Fitting a nanobody to a transposase zinc-ribbon protein

How can a binder cover oily side chains while satisfying the polar groups among them? That is the problem posed by this site on a transposase zinc-ribbon domain-containing protein from Ornithobacterium rhinotracheale, where largely helical surfaces mix aromatic, aliphatic and charged residues. Every structure here, and every gain, loss or tie, is computed rather than measured.

The target sequence: MKSLENVFLETNLVDFAHMIQSDEDCKQFLVEYKWKEGFECHKCHHTAFQERKDHSRTCNKCSYTESPTAHTIFHKVKFGLTKSFFIAFEYFKYKNVDTTSISKIYDIRKSTAAHFVKKLEKVHCLNPNCTCH

The starting nanobody: QVQLVESGGGLVQAGGSLRLSCAASGYLGGIIFMGWFRQAPGKEREGVAAMWDTSGNTLYADSVKGRFTISRDKGKNTVYLQMDSLKPEDTATYYCAALKLRPDGTTPFQWGQGTQVTVSS

Numbering runs sequentially along each chain, without an antibody numbering scheme. Each candidate makes substitutions in the template, the best binder so far, and is compared with it.

Is N to M at position 57, with T to L at position 107, better, worse or equivalent? It is predicted to be worse. In CDR2, M57 keeps asparagine's contact with target Y94 and adds target E90. In CDR3, L107 trades a glancing touch of target Q21 for packing on T82 and F86, while binder I32 loses F86. The added greasy contacts do not pay off, and the template stays.

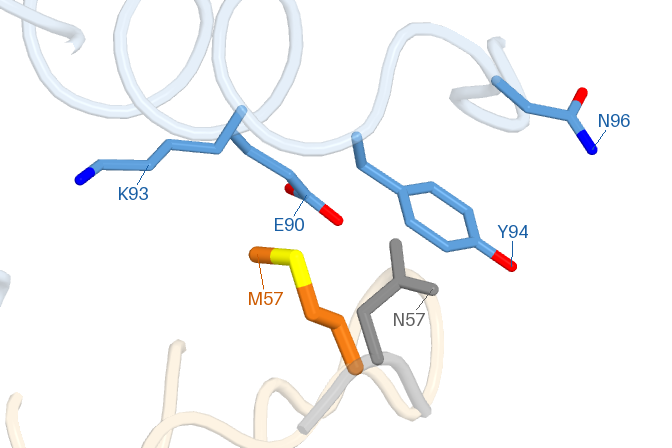
N to M at position 57 near target E90 and Y94, with the old side chain gray, the new one orange and target residues blue. These views use one predicted model apiece and draw its polar contacts as dashes; only those that persist from model to model count as bonds in the text.

Does T to S at position 106 raise, lower or preserve binding? It roughly preserves predicted binding. Threonine only grazes target Q21, and serine grazes Q21 and S22, so the missing methyl group probably does little here. The substitution is not adopted.

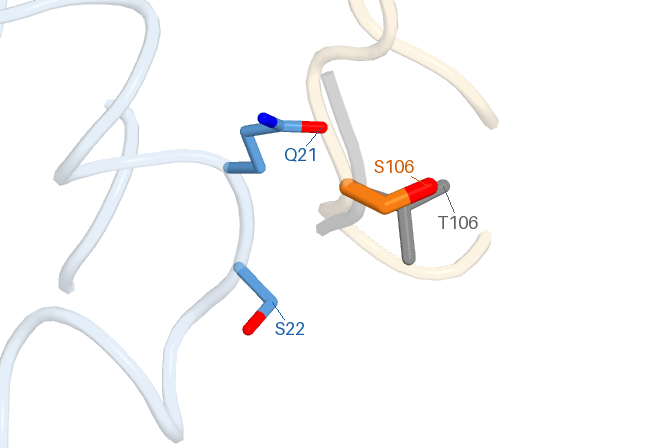
T to S at position 106, near target Q21 and S22.

What happens to complex formation with I to T at position 31, I to M at position 32 and L to I at position 59? It is predicted to be disfavoured. Binder residue 31 still brushes target I105, residue 32 still meets target F86 and Y106, and residue 59 still rests on target L13. These unchanged partners leave the loss unexplained, and the candidate is dropped.

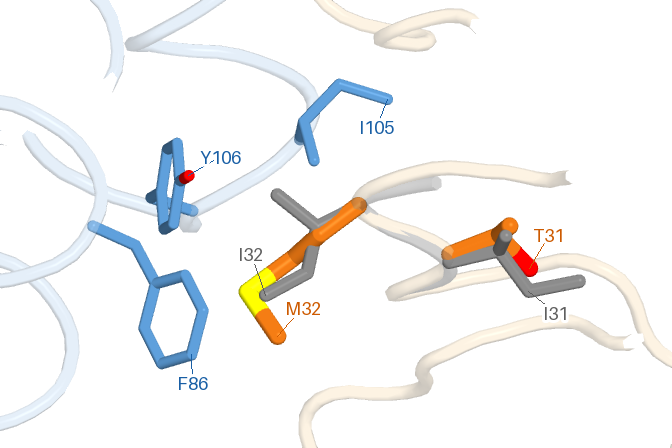
I to M at position 32 and I to T at position 31, near target F86, I105 and Y106.

Does G to H at position 30 make a better, worse or equivalent binder? A better one, by prediction. This CDR1 glycine hardly reaches target I105, whereas histidine hydrogen-bonds to its backbone, plausibly anchoring the loop. Binder D104 also gains a backbone hydrogen bond with target D23, although binder I32 loses target Y106. This becomes the template.

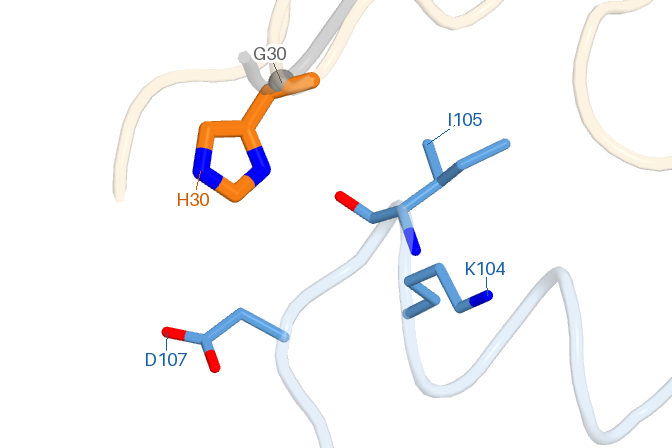
G to H at position 30, near target K104, I105 and D107.

How does binding respond to H to D at position 30, P to I at position 103 and T to L at position 106? Predicted binding falls sharply. In the template, H30 bonds to target I105, P103 skims target K83, and T106 pairs backbones with target Q21 and lies against F86. The candidate cannot be placed reliably, so its contacts are unknown. Aspartate near target D107 may be unwelcome, but no single substitution can be blamed. The template stands.

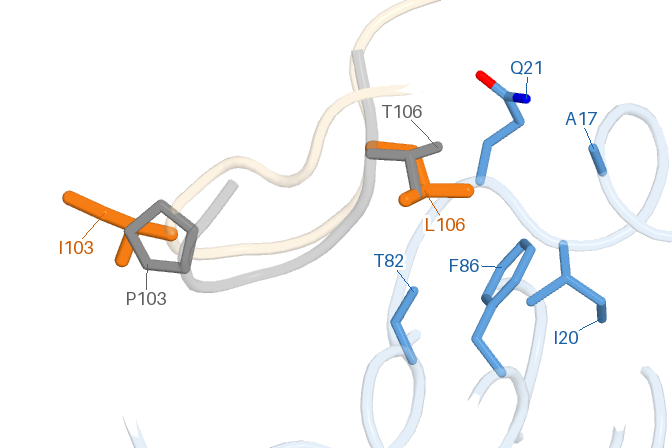
T to L at position 106 and P to I at position 103, near target Q21, T82 and F86.

Is complex formation favoured by I to M at position 32 alone? It is predicted to be disfavoured. Methionine keeps isoleucine's contact with target F86 and adds Y106, so lost partners are not the explanation. Perhaps the compact, branched isoleucine fits better than a flexible chain. I32 stays.

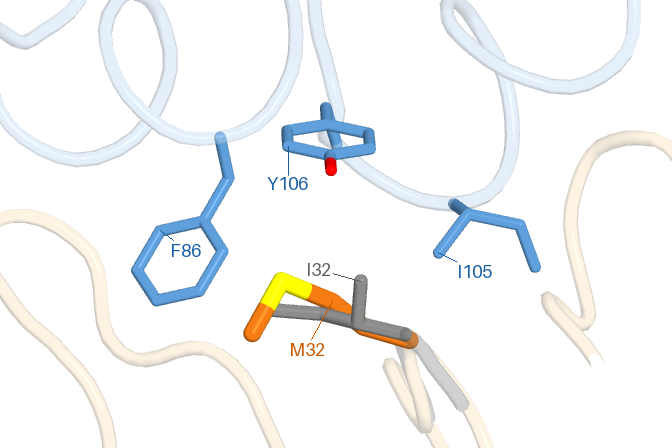
I to M at position 32, near target F86 and Y106.

Is T to R at position 54 better, worse or equivalent? The prediction is worse. This CDR2 threonine hydrogen-bonds to target E90, bonds through its backbone to target S101, and nestles against target I102, I105 and Y106. Arginine touches S101, K104 and I105 but loses both bonds and brings its positive charge near that of K104. Both effects probably hurt, and T54 stays.

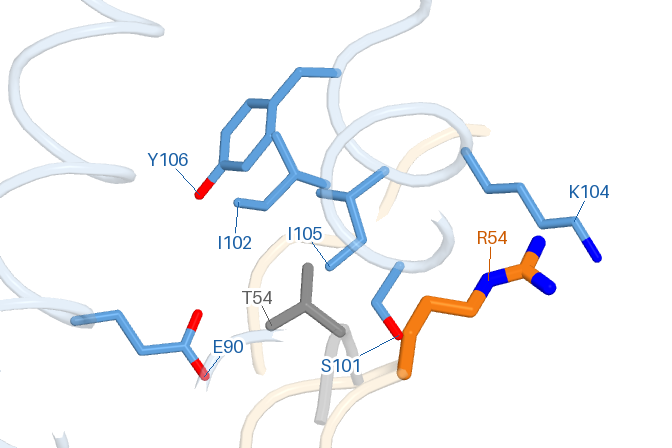
T to R at position 54, near target E90, S101 and K104.

Does H to F at position 30, with P to D at position 103, raise, lower or preserve binding? It lowers predicted binding. Phenylalanine lies against target I105 and D107, but its ring cannot supply histidine's hydrogen bond. D103 makes no lasting contact, and CDR3 loses its backbone bonds to target Q21 and D23. Either substitution could be responsible, and neither is kept.

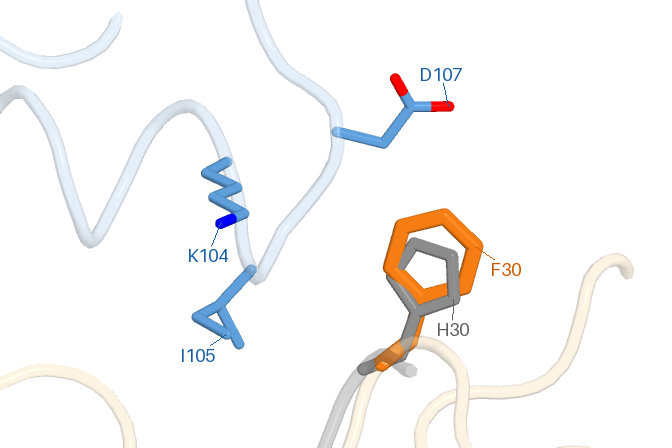
H to F at position 30, near target I105 and D107.

What does T to I at position 54 do to complex formation? It is predicted to hinder it. Isoleucine is branched like threonine but lacks the hydroxyl. It touches target S101 and I105, yet both hydrogen bonds disappear. As with arginine, binder bonds to target N96, Q21 and D23 go too. Together, these variants suggest that the spot needs a small polar side chain, so threonine remains.

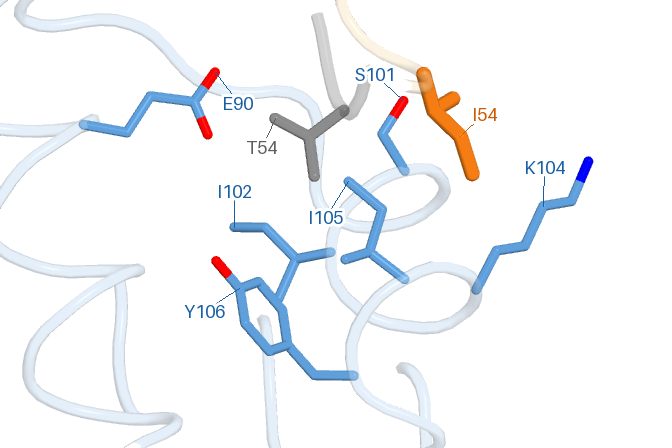
T to I at position 54, near target E90, S101 and I105.

Are W to I at position 52, L to V at position 101 and F to D at position 109 together better, worse or equivalent? They are predicted to be far worse. In the template, W52 covers target L13, F89, E90 and Y94, L101 meets target I105 and Y106, and F109 rests on target A17. No dependable binding geometry emerges for the candidate. Shrinking two hydrophobic side chains and charging a third plausibly removes too much packing, and the template is unchanged.

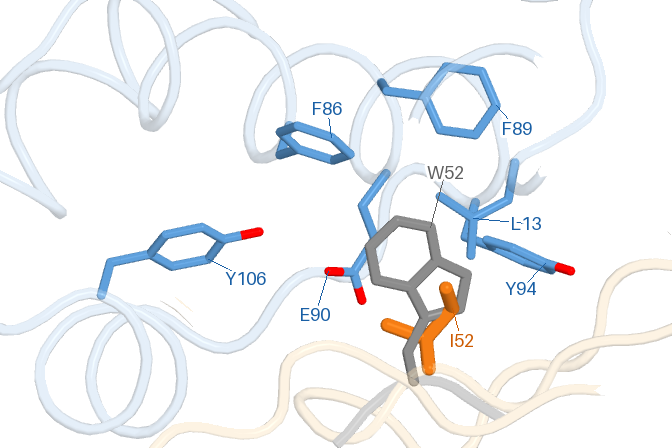
W to I at position 52, near target L13, F89, E90 and Y94.

Do A to T at position 50, S to E at position 55 and N to S at position 57 raise, lower or preserve binding? They greatly lower predicted binding. In the template, A50 grazes target L13, S55 and N57 both hydrogen-bond to target E90, and N57 also bonds to the target's N96 backbone. The new arrangement is too uncertain to read. Glutamate might repel E90, and serine might not reach asparagine's partners. None is kept.

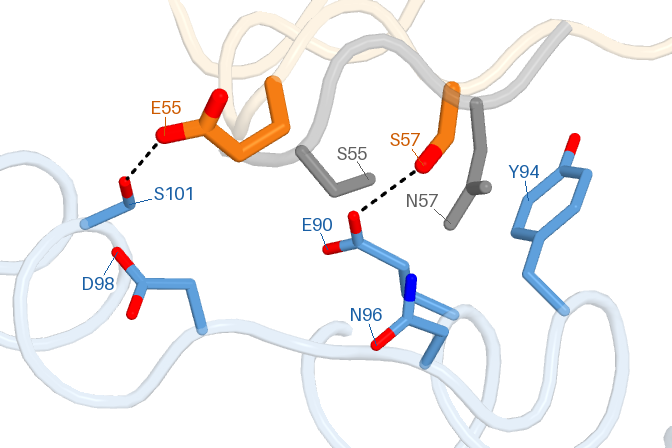
N to S at position 57 and S to E at position 55, near target E90, N96 and D98.

How is complex formation affected by W to F at position 52, D to M at position 53 and T to S at position 106? It is predicted to be favoured. F52 keeps tryptophan's partners, target L13, F89, E90 and Y94, so a smaller ring seems sufficient. M53, like aspartate, only brushes target I105, while S106 gives up the backbone bond to target Q21 and the contact with F86. Binder H30, I32 and F33 gain packing. Serine alone was neutral on the earlier template, which points tentatively to the CDR2 pair. All three enter the template.

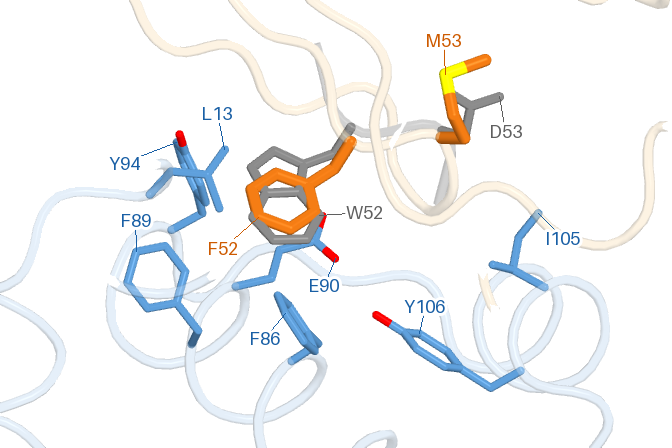
W to F at position 52 and D to M at position 53, near target L13, F89, Y94 and I105.

Do I to Y at position 32, L to N at position 99 and L to F at position 101 give a better, worse or equivalent binder? A worse one, as modelled. Y32 keeps target F86 and Y106, and F101 adds target T82 to K83 and Y106. Polar N99, however, loses leucine's hold on target A17 and F86, a plausible but unisolated cause. The template stays.

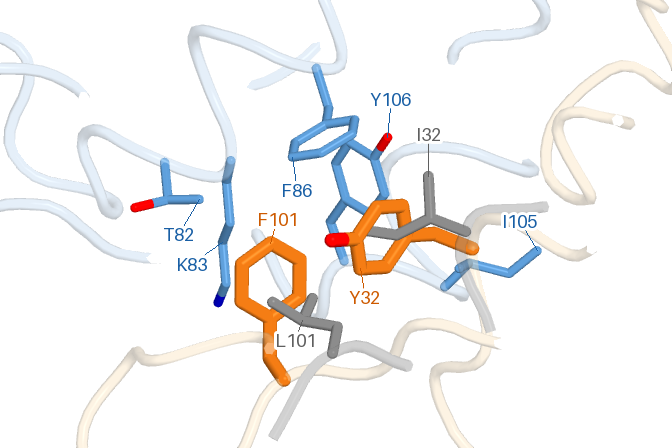
L to F at position 101 and I to Y at position 32, near target T82, K83, F86 and Y106.

Does L to T at position 28, with P to A at position 108, raise, lower or preserve binding? It raises predicted binding. Neither position contacts the target consistently, before or after. Binder S106 gains packing on target S22, while binder T54 loses packing on target S101. The contacts do not explain the gain, which may reflect loop shape. Both substitutions are carried forward.

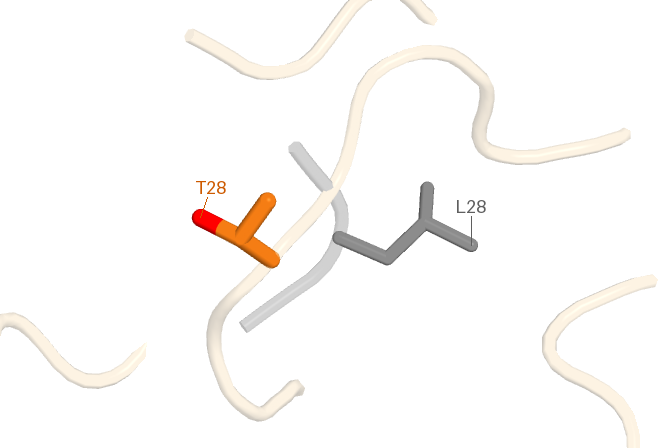
L to T at position 28, with no target residue close enough to be drawn.

What follows for complex formation from I to L at position 32 and F to Y at position 33? It is predicted to be disfavoured. L32 retains target F86 and Y106. Y33 keeps target L13 but loses A17, perhaps because its hydroxyl suits that nonpolar patch poorly. The two effects cannot be separated, and the template stands.

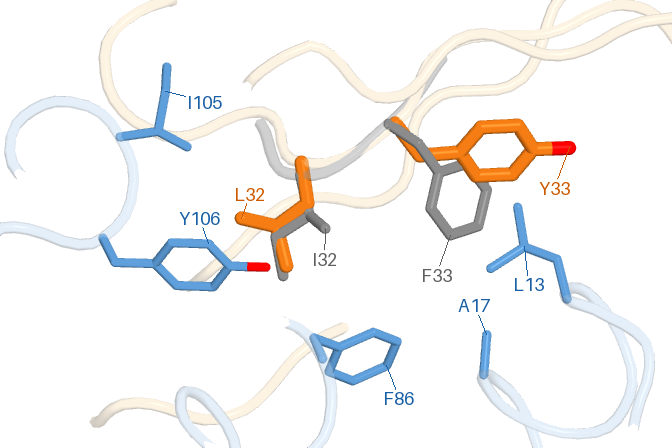
I to L at position 32 and F to Y at position 33, near target L13, A17, F86 and Y106.

The best design, predicted to bind far better than the start, carries T28, H30, F52, M53, S106 and A108: QVQLVESGGGLVQAGGSLRLSCAASGYTGHIIFMGWFRQAPGKEREGVAAMFMTSGNTLYADSVKGRFTISRDKGKNTVYLQMDSLKPEDTATYYCAALKLRPDGSTAFQWGQGTQVTVSS

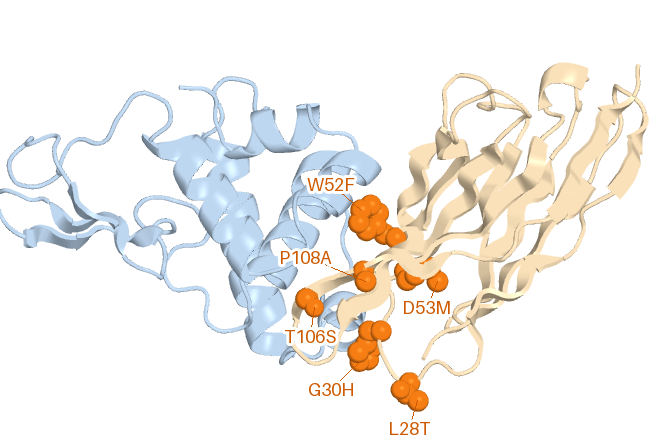
The final complex, with the target pale blue, the binder pale orange and side chains that differ from the start as orange spheres.

What does this target want? The predictions favour a broad hydrophobic face. An aromatic ring at binder position 52 covers target L13, F89 and Y94, while I32, L99 and L101 share target F86 and Y106. Binder F33, F37, L59 and F109 complete the packing around target L13, V14 and A17.

They also favour precisely placed polar groups. Binder T54 and N57 hydrogen-bond to target E90, with S55 and N57 reaching the target backbone at D98 and N96. Histidine is preferred at position 30, although in the final model it rests against target D107 instead of bonding to I105.

The predictions discourage methionine at position 32 and a long cation or purely greasy side chain at 54. Less certainly, they warn against acids near target E90 or D107 and polar replacements at binder positions 99 and 109. Extra contacts alone do not ensure better predicted binding.